The target was a winged helix-turn-helix transcriptional regulator from Absicoccus. The site lay across several of its helices and the adjoining loops, with a largely hydrophobic patch beside a run of charged residues. The binder was an antibody Fv. All structures here were computed models, and all binding outcomes were predicted from them rather than measured.

Target sequence: MVVHMRTIQRINQINDEINCLYHAASTKMGLADSEMMILYLLHDHEKLSQSDIIQRTGMTKQTVNSAIRRMEKGGWIHLGKRTQHRRIISLTLLGKQVLQQVLGPFIQAEEKIFDDWSQEEINLFLKLNCRYRDQLRHIVDHLSSERR

Starting Fv: VH: QVQLQQSDAELVKPGASVKISCKASGYSATLLESHWAKQKPEQGLEWIGYIVIYWGEIKYNEKFKGKATLTADKSSSTAYMQLNSLTSEDSAVYFCKRGLSGHWGQGTTLTVSS VL: DIQMTQSPASLSVSVGETVTITCRASENIDDELAWYQQKQGKSPQLLVYAADKLEDGVPSRFSGSGSGTQYSLKINSLQSEDFGSYYCQHYYEDPHTFGGGTRLEIK

Computed backbone of the complex, before any changes:
């Protein structure tokens, strides 16, 4: 008898392997995982608040706070003055050097993964991932807090 | 988390040179500024300068240019400070730190005695 | 160079009292200031960074405050283990100067 893995089990296995690869990358770059994720966001979004980072990454508030404290004490980021109820996180000169010379080459290489993909494959991959995300969001949104 | 270990205390004669080490372990250790400070007995702290081990970028307090020479070994995540032309005024405890604030090494006592 | 004027130079106080130590910078340092505690024969231990952020593991009786050129470290309900020396340091620009220190002695 052949045991069929559920589609969710197969997806979870692939995601676990991808997460392990990102962890290996951060280790080889000499970065904690949370530091790599925050630097990656600052590559894409020059300035962010702590709440922006929490919302975009799904890391817990505690994990983000701890990483921000380490990066601030380390001298990689500035926290600006509170403006409109939030402080903006931006890179120092040293933080920019880490981003540009350590993480930047990885980001460039990562994008090259798609060089061998057709535009149709890329479009379909994005479409299917968005559909999965939206259906999962719908499921999560209908989870009841009264279900204790 | 960065853990720091400094080299042992030194007793040296005037005019000699000494090289103090500060080894770090943990994530990001080579990508942080490695700072040095001096503390003479029953006196305050003075900032000497820093090196970024990964690139070899160095900054000195003007007071210590010529007295201190900062170097590093990237493979061992170790910062070094050489102190030249030693006099009794160089007798102090020397501390290293990684980053702008945070963990200090245990200190290295230097005694310059004839 | 930015000068850090720390006061008082020494204090003699009883357990349970509240202590305030101040640092004045000769120029604005934009909250880029740390407070350290140093016990005799030991390395400095971080208490506060970024003027008002308490380091993990530091008792909540310690607090930092201030902005611009005026900064303070406050110790509420002083404990016997709090005796020692205290230093401020700015890291706004090179050189990263320290305050002159405050020796806290418990009566």

Binder residues carry the prefix H: (heavy chain) or L: (light chain), and target residues have none. Numbering is sequential along each chain and follows no antibody scheme. Initially, CDR-H1 and CDR-H2 covered the patch around W76, L94 and V98, CDR-H3 met the backbone of K73, and CDR-L2 faced R69, E72 and K73. Each mutant was compared with its parent, the best design up to that point.

## H:E57->Y

H:E57, in CDR-H2, only grazed Q97. The tyrosine variant showed a large loss of predicted affinity and was discarded. It could not be placed reliably on the target, and so slight an original contact did not explain the loss.

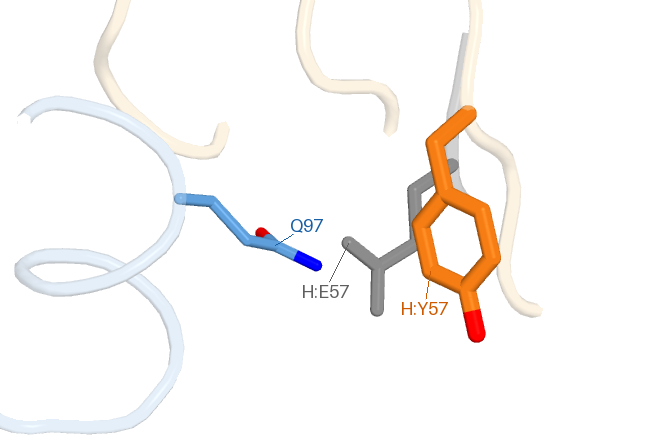
H:E57->Y beside Q97, with the old side chain in gray, the new one in orange and target residues in blue. These views use one predicted model apiece and draw its polar contacts as dashes; the discussion ignores those that don't recur across predictions.

## H:S28->K

H:S28, in CDR-H1, hydrogen-bonded to E35 and the backbone of G30, and rested against W76. In summary, lysine was a major predicted setback, and serine stayed. The new contacts were uncertain, but a long side chain probably could not fit where the small hydroxyl had made its bonds.

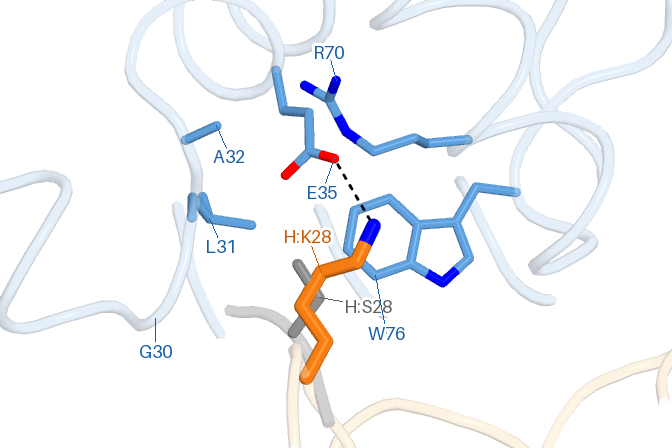
H:S28->K with target residues G30, E35, R70 and W76.

## H:L31->T

H:L31, in CDR-H1, lay against W76 and V98, and its backbone hydrogen-bonded to W76. What threonine produced was much weaker predicted binding, so the parent was retained. No dependable complex emerged. A shorter, more polar side chain may have covered these hydrophobic residues poorly.

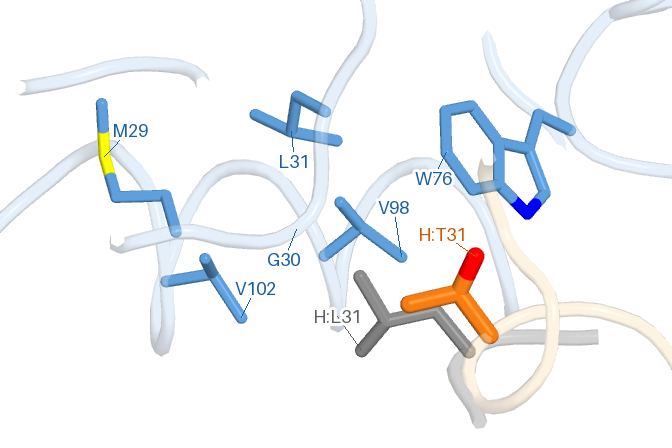
H:L31->T superimposed on the parent's pose, near M29, W76, V98 and V102.

## H:Y27->I

H:Y27, in CDR-H1, leaned on the target loop at L31 and A32. With isoleucine, the binder was predicted to rank far below the parent and was set aside. Its position on the target was unresolved. The flat ring plausibly offered this loop a surface that a branched aliphatic group could not match.

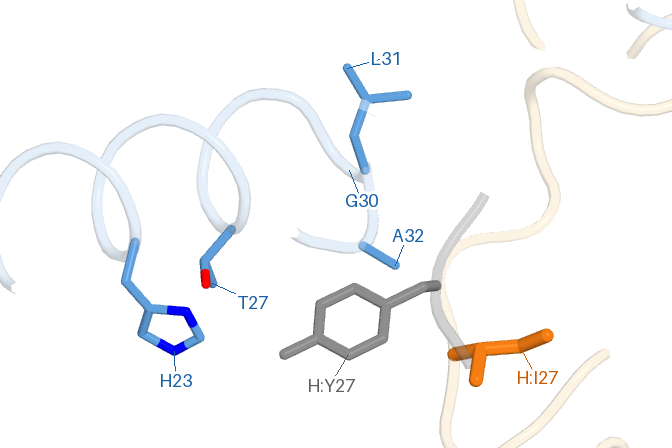
H:Y27->I overlaid on the parent's pose, with target residues G30, L31 and A32.

## H:L31->I

This mutation exchanged the leucine touching W76 and V98 for its isomer. The variant suffered a steep loss of computed affinity, and leucine remained. No trustworthy binding mode was found. Since hydrophobicity was preserved, shape probably mattered: isoleucine and threonine both branch at the beta carbon, which may have disturbed the packing or the loop's backbone.

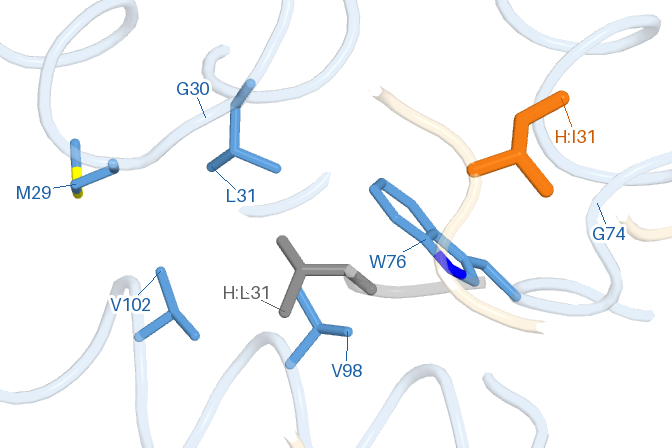
H:L31->I laid onto the parent's pose, near M29, W76, V98 and V102.

## H:E33->P

H:E33, in CDR-H1, made contact with L94. Proline amounted to a severe predicted setback and was not kept. The model left its contacts undefined. Proline restricts the backbone and lacks an amide hydrogen, so it may have distorted the loop as well as shortening the reach toward L94.

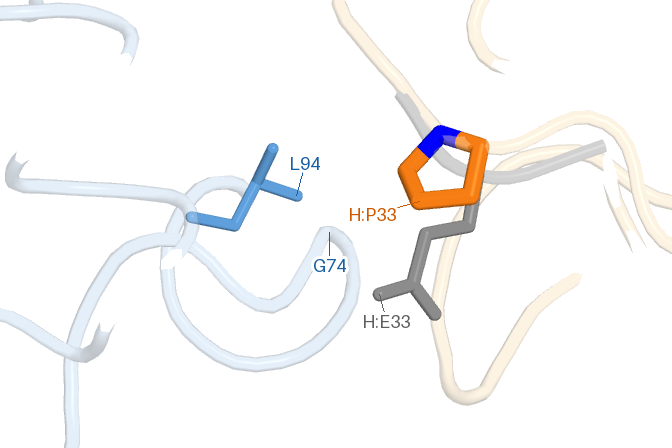
H:E33->P with target residues G74 and L94.

## L:A50->I

L:A50, in CDR-L2, was in marginal contact with E72. What isoleucine produced was far weaker modelled binding, and the parent stood. The mutant had no well-defined placement. Added hydrophobic bulk may have crowded E72, which formed a salt bridge with L:K53 in the parent.

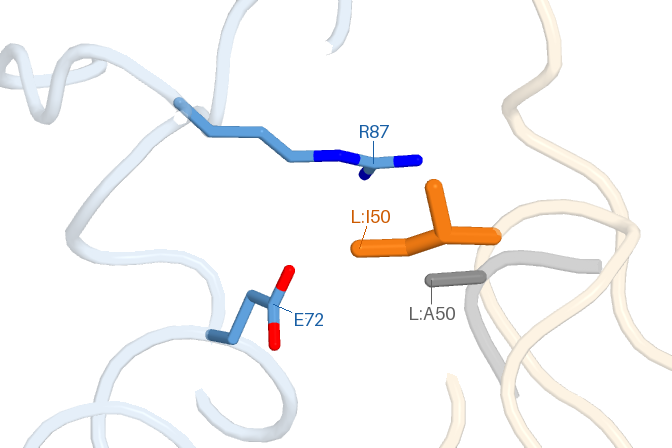
L:A50->I with target residues E72 and R87.

## H:S101->Y

H:S101, in CDR-H3, shared a main-chain hydrogen bond with K73. With tyrosine, the binder was expected to rank well below the parent and was dropped. Its contacts could not be assigned with confidence. The large ring may have prevented the two backbones from approaching closely enough to bond.

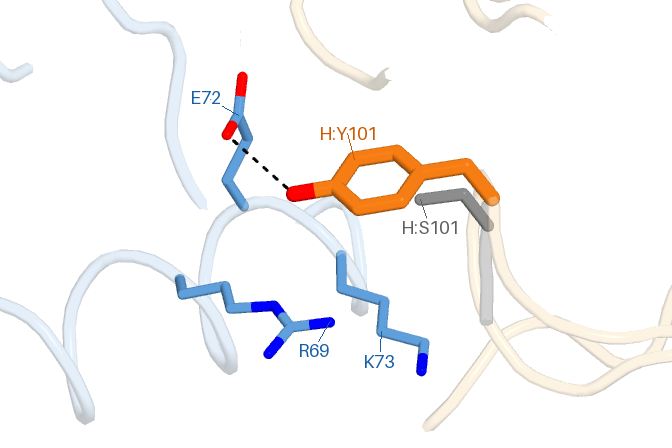
H:S101->Y with target residues R69, E72 and K73.

## H:S101->F

The same serine, bonded through its backbone to K73, was changed to phenylalanine. This variant showed a large predicted affinity loss and was rejected. Again the complex was poorly determined. The matching outcomes suggested that the difficulty lay in the ring's bulk rather than in tyrosine's hydroxyl.

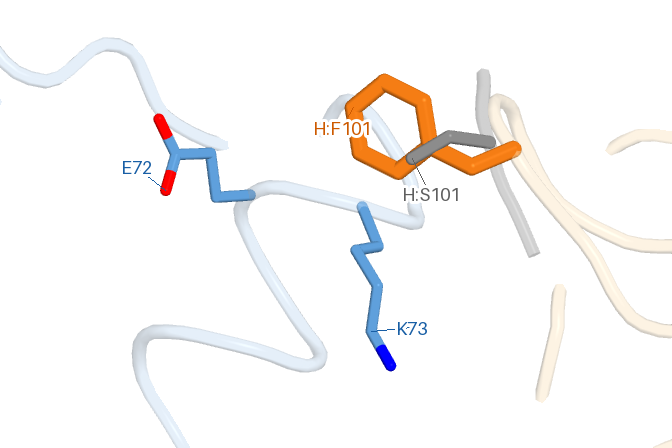
H:S101->F superimposed on the parent's pose, beside E72 and K73.

## L:Y49->H

L:Y49, a framework residue bordering CDR-L2, hydrogen-bonded to R69 and lay across R69, E72 and K73. In sum, histidine was a substantial computed setback, and tyrosine was retained. No reliable geometry was obtained. The smaller ring probably could neither span these long side chains nor reproduce the bond to R69.

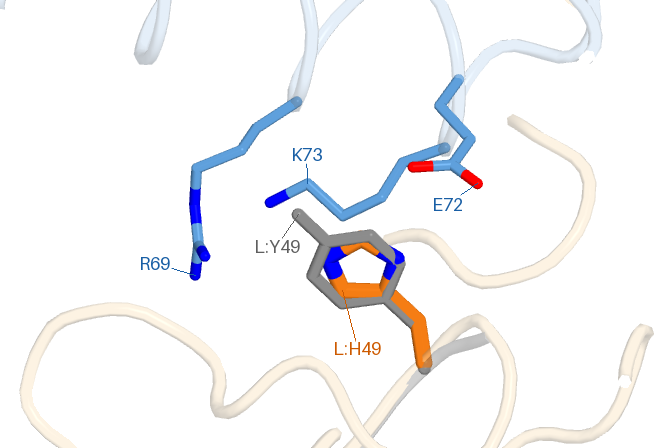
L:Y49->H overlaid on the parent's pose, with R69, E72 and K73.

## L:Y49->L

Leucine next replaced the tyrosine that contacted R69, E72 and K73. What it produced was much weaker predicted binding, leaving the parent unchanged. The bound arrangement was uncertain. Leucine has neither a flat face nor a hydroxyl, so hydrophobicity alone appeared insufficient against this charged surface.

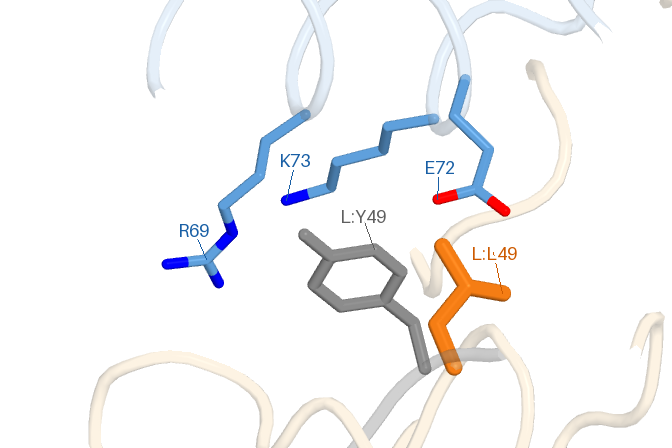
L:Y49->L with target residues R69, E72 and K73.

## H:L100->A

H:L100, in CDR-H3, covered G75 and made a main-chain hydrogen bond with K73. With alanine, the binder ranked far below the parent in predicted binding and went no further. It gave no convincing complex. Glycine leaves the target's backbone exposed, and a methyl group was probably too short to cover it.

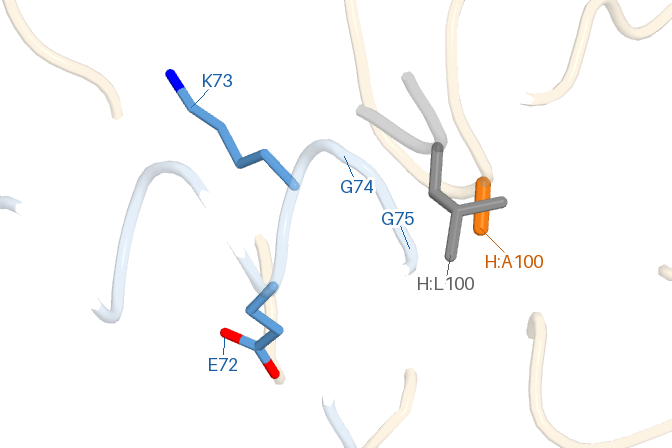
H:L100->A with target residues E72, K73, G74 and G75.

## H:L100->R

The same leucine, in contact with K73 and G75, was changed to arginine. The variant gained predicted affinity and became the parent. H:R100 kept both the backbone bond to K73 and the packing against G75, while a salt bridge appeared elsewhere between L:D52 and R87. Arginine's long aliphatic stem probably supplied the coverage that alanine lacked. The unchanged local contacts did not explain its advantage over leucine, although the new bridge may have contributed.

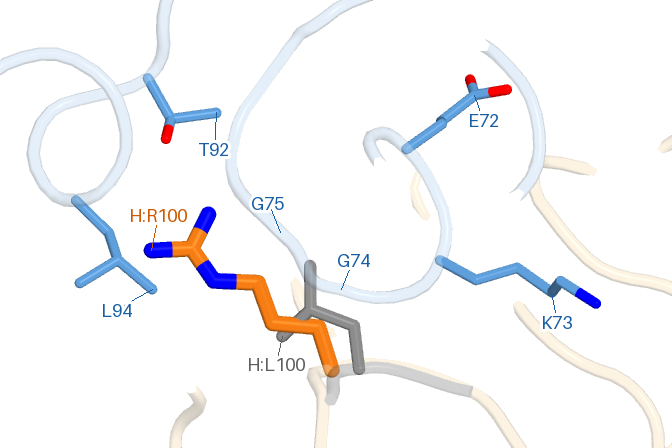
H:L100->R with target residues K73, G75, T92 and L94.

## H:L32->P

H:L32, in CDR-H1, sat against G74 and W76. Overall, proline was a large predicted setback, and the parent carrying H:R100 was kept. The mutant's interface could not be established. Proline likely gave up packing against W76 and may also have bent a loop that bonded to the target through its backbone.

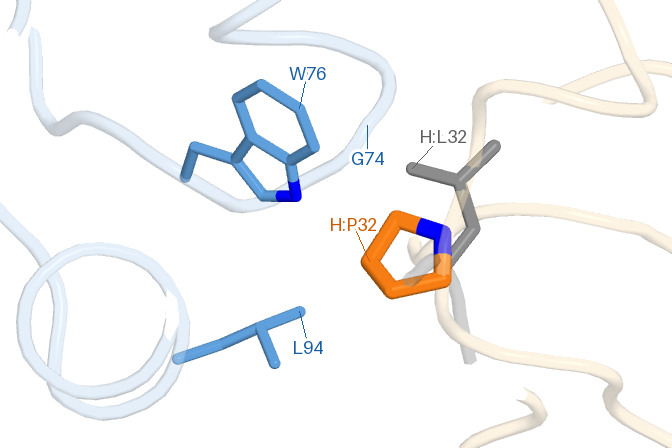
H:L32->P laid onto the parent's pose, near G74, W76 and L94.

## L:Y49->Q

Glutamine replaced the tyrosine that hydrogen-bonded to R69 and lay over R69, E72 and K73. What resulted was far weaker computed binding, so tyrosine stayed. No secure pose was obtained. Together with histidine and leucine, this suggested that the position needed a broad ring and a far-reaching polar group in combination.

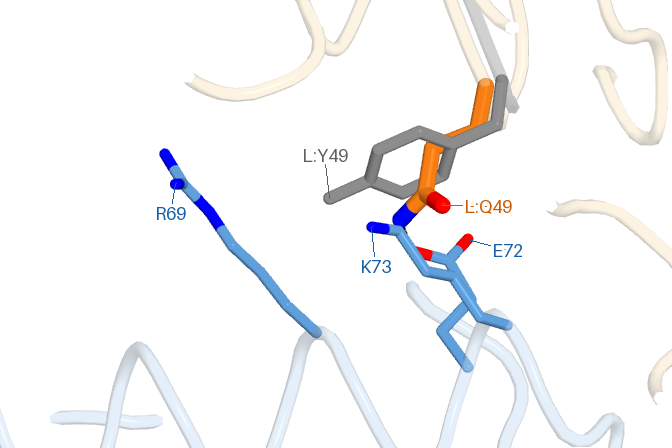
L:Y49->Q with target residues R69, E72 and K73.

## H:W55->F

In the parent, H:W55 of CDR-H2 rested on L94, Q97, V98 and Q101 and hydrogen-bonded to Q101. With phenylalanine, the binder was predicted to rank above the parent, and the mutation was carried forward alongside H:R100. H:F55 touched the same residues but lost the hydrogen bond. That bond thus appeared dispensable, and the smaller, nonpolar ring may have fitted this helix face more comfortably.

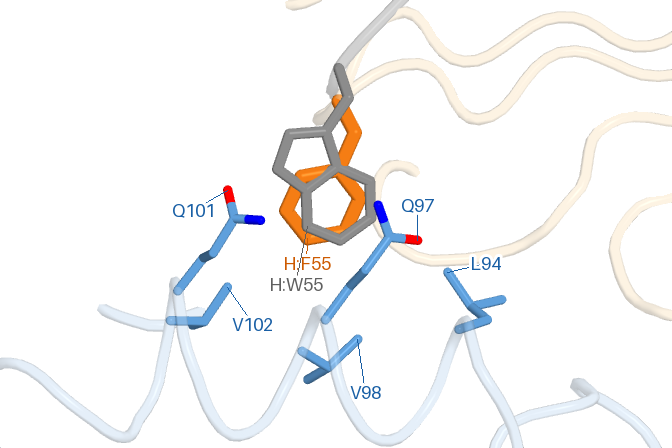
H:W55->F with target residues L94, Q97, V98 and Q101.

## H:S101->V

H:S101, still engaging K73 only through its backbone, was changed to valine. In summary, this was a predicted improvement, and it was adopted. H:V101 preserved the hydrogen bond and added packing against K73, while the salt bridge between L:D52 and R87 disappeared. Valine was probably hydrophobic enough to pair with the lysine's aliphatic stem, yet compact enough to fit where the aromatic rings had not.

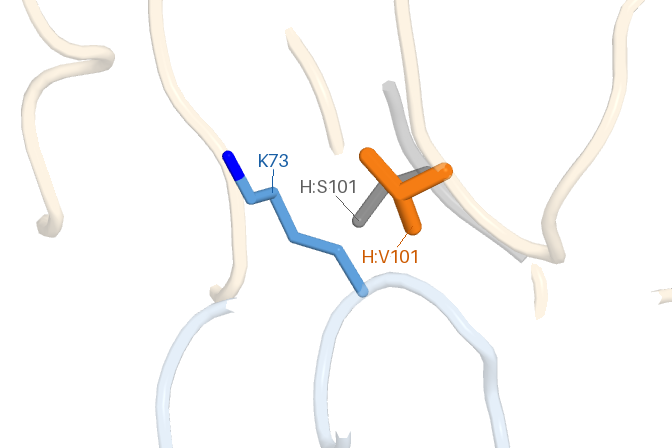
H:S101->V beside target residue K73.

## The resulting design

The best design combined H:L100->R, H:W55->F and H:S101->V. It ranked far above the starting Fv in predicted binding, and its interface was modelled with confidence.

Final Fv: VH: QVQLQQSDAELVKPGASVKISCKASGYSATLLESHWAKQKPEQGLEWIGYIVIYFGEIKYNEKFKGKATLTADKSSSTAYMQLNSLTSEDSAVYFCKRGRVGHWGQGTTLTVSS VL: DIQMTQSPASLSVSVGETVTITCRASENIDDELAWYQQKQGKSPQLLVYAADKLEDGVPSRFSGSGSGTQYSLKINSLQSEDFGSYYCQHYYEDPHTFGGGTRLEIK

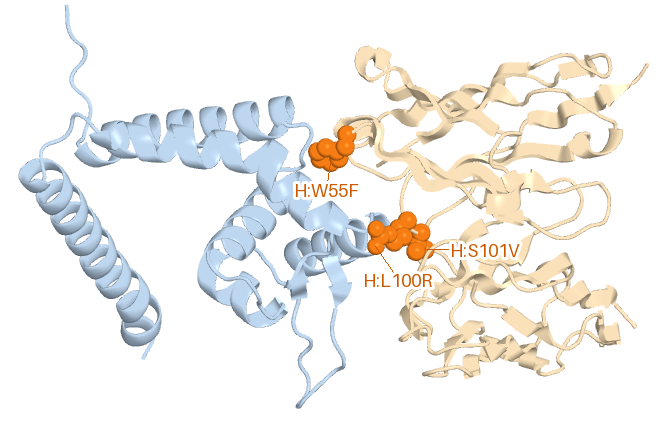
The whole final complex, with the target in pale blue, the binder in pale orange and the side chains that differ from the start as orange spheres.

The final model also showed H:V52 against L94, and hydrogen bonds from H:E57 to Q97 and from L:E32 to H78. None of these could be traced to a single mutation. Salt bridges joined L:K53 to E72, L:E55 to K73 and L:D56 to R69, but these binder positions were never mutated, so their importance was untested.

On the hydrophobic patch and its neighbouring loop, the predictions favored leucines at H:31 and H:32 against W76, tyrosine at H:27, a small hydrogen-bonding serine at H:28, and phenylalanine over tryptophan at H:55. Around K73 and G75, they favored backbone hydrogen bonds from CDR-H3, supported by a long side chain such as arginine at H:100 and a compact hydrophobic one such as valine at H:101. Against R69 and K73, they preferred tyrosine at L:49 to every replacement tried.

The predictions argued against proline at H:32 or H:33, beta-branched residues at H:27 or H:31, and truncation at H:100. They also disfavored added bulk in the form of lysine at H:28, isoleucine at L:50, tyrosine at H:57, or an aromatic ring at H:101.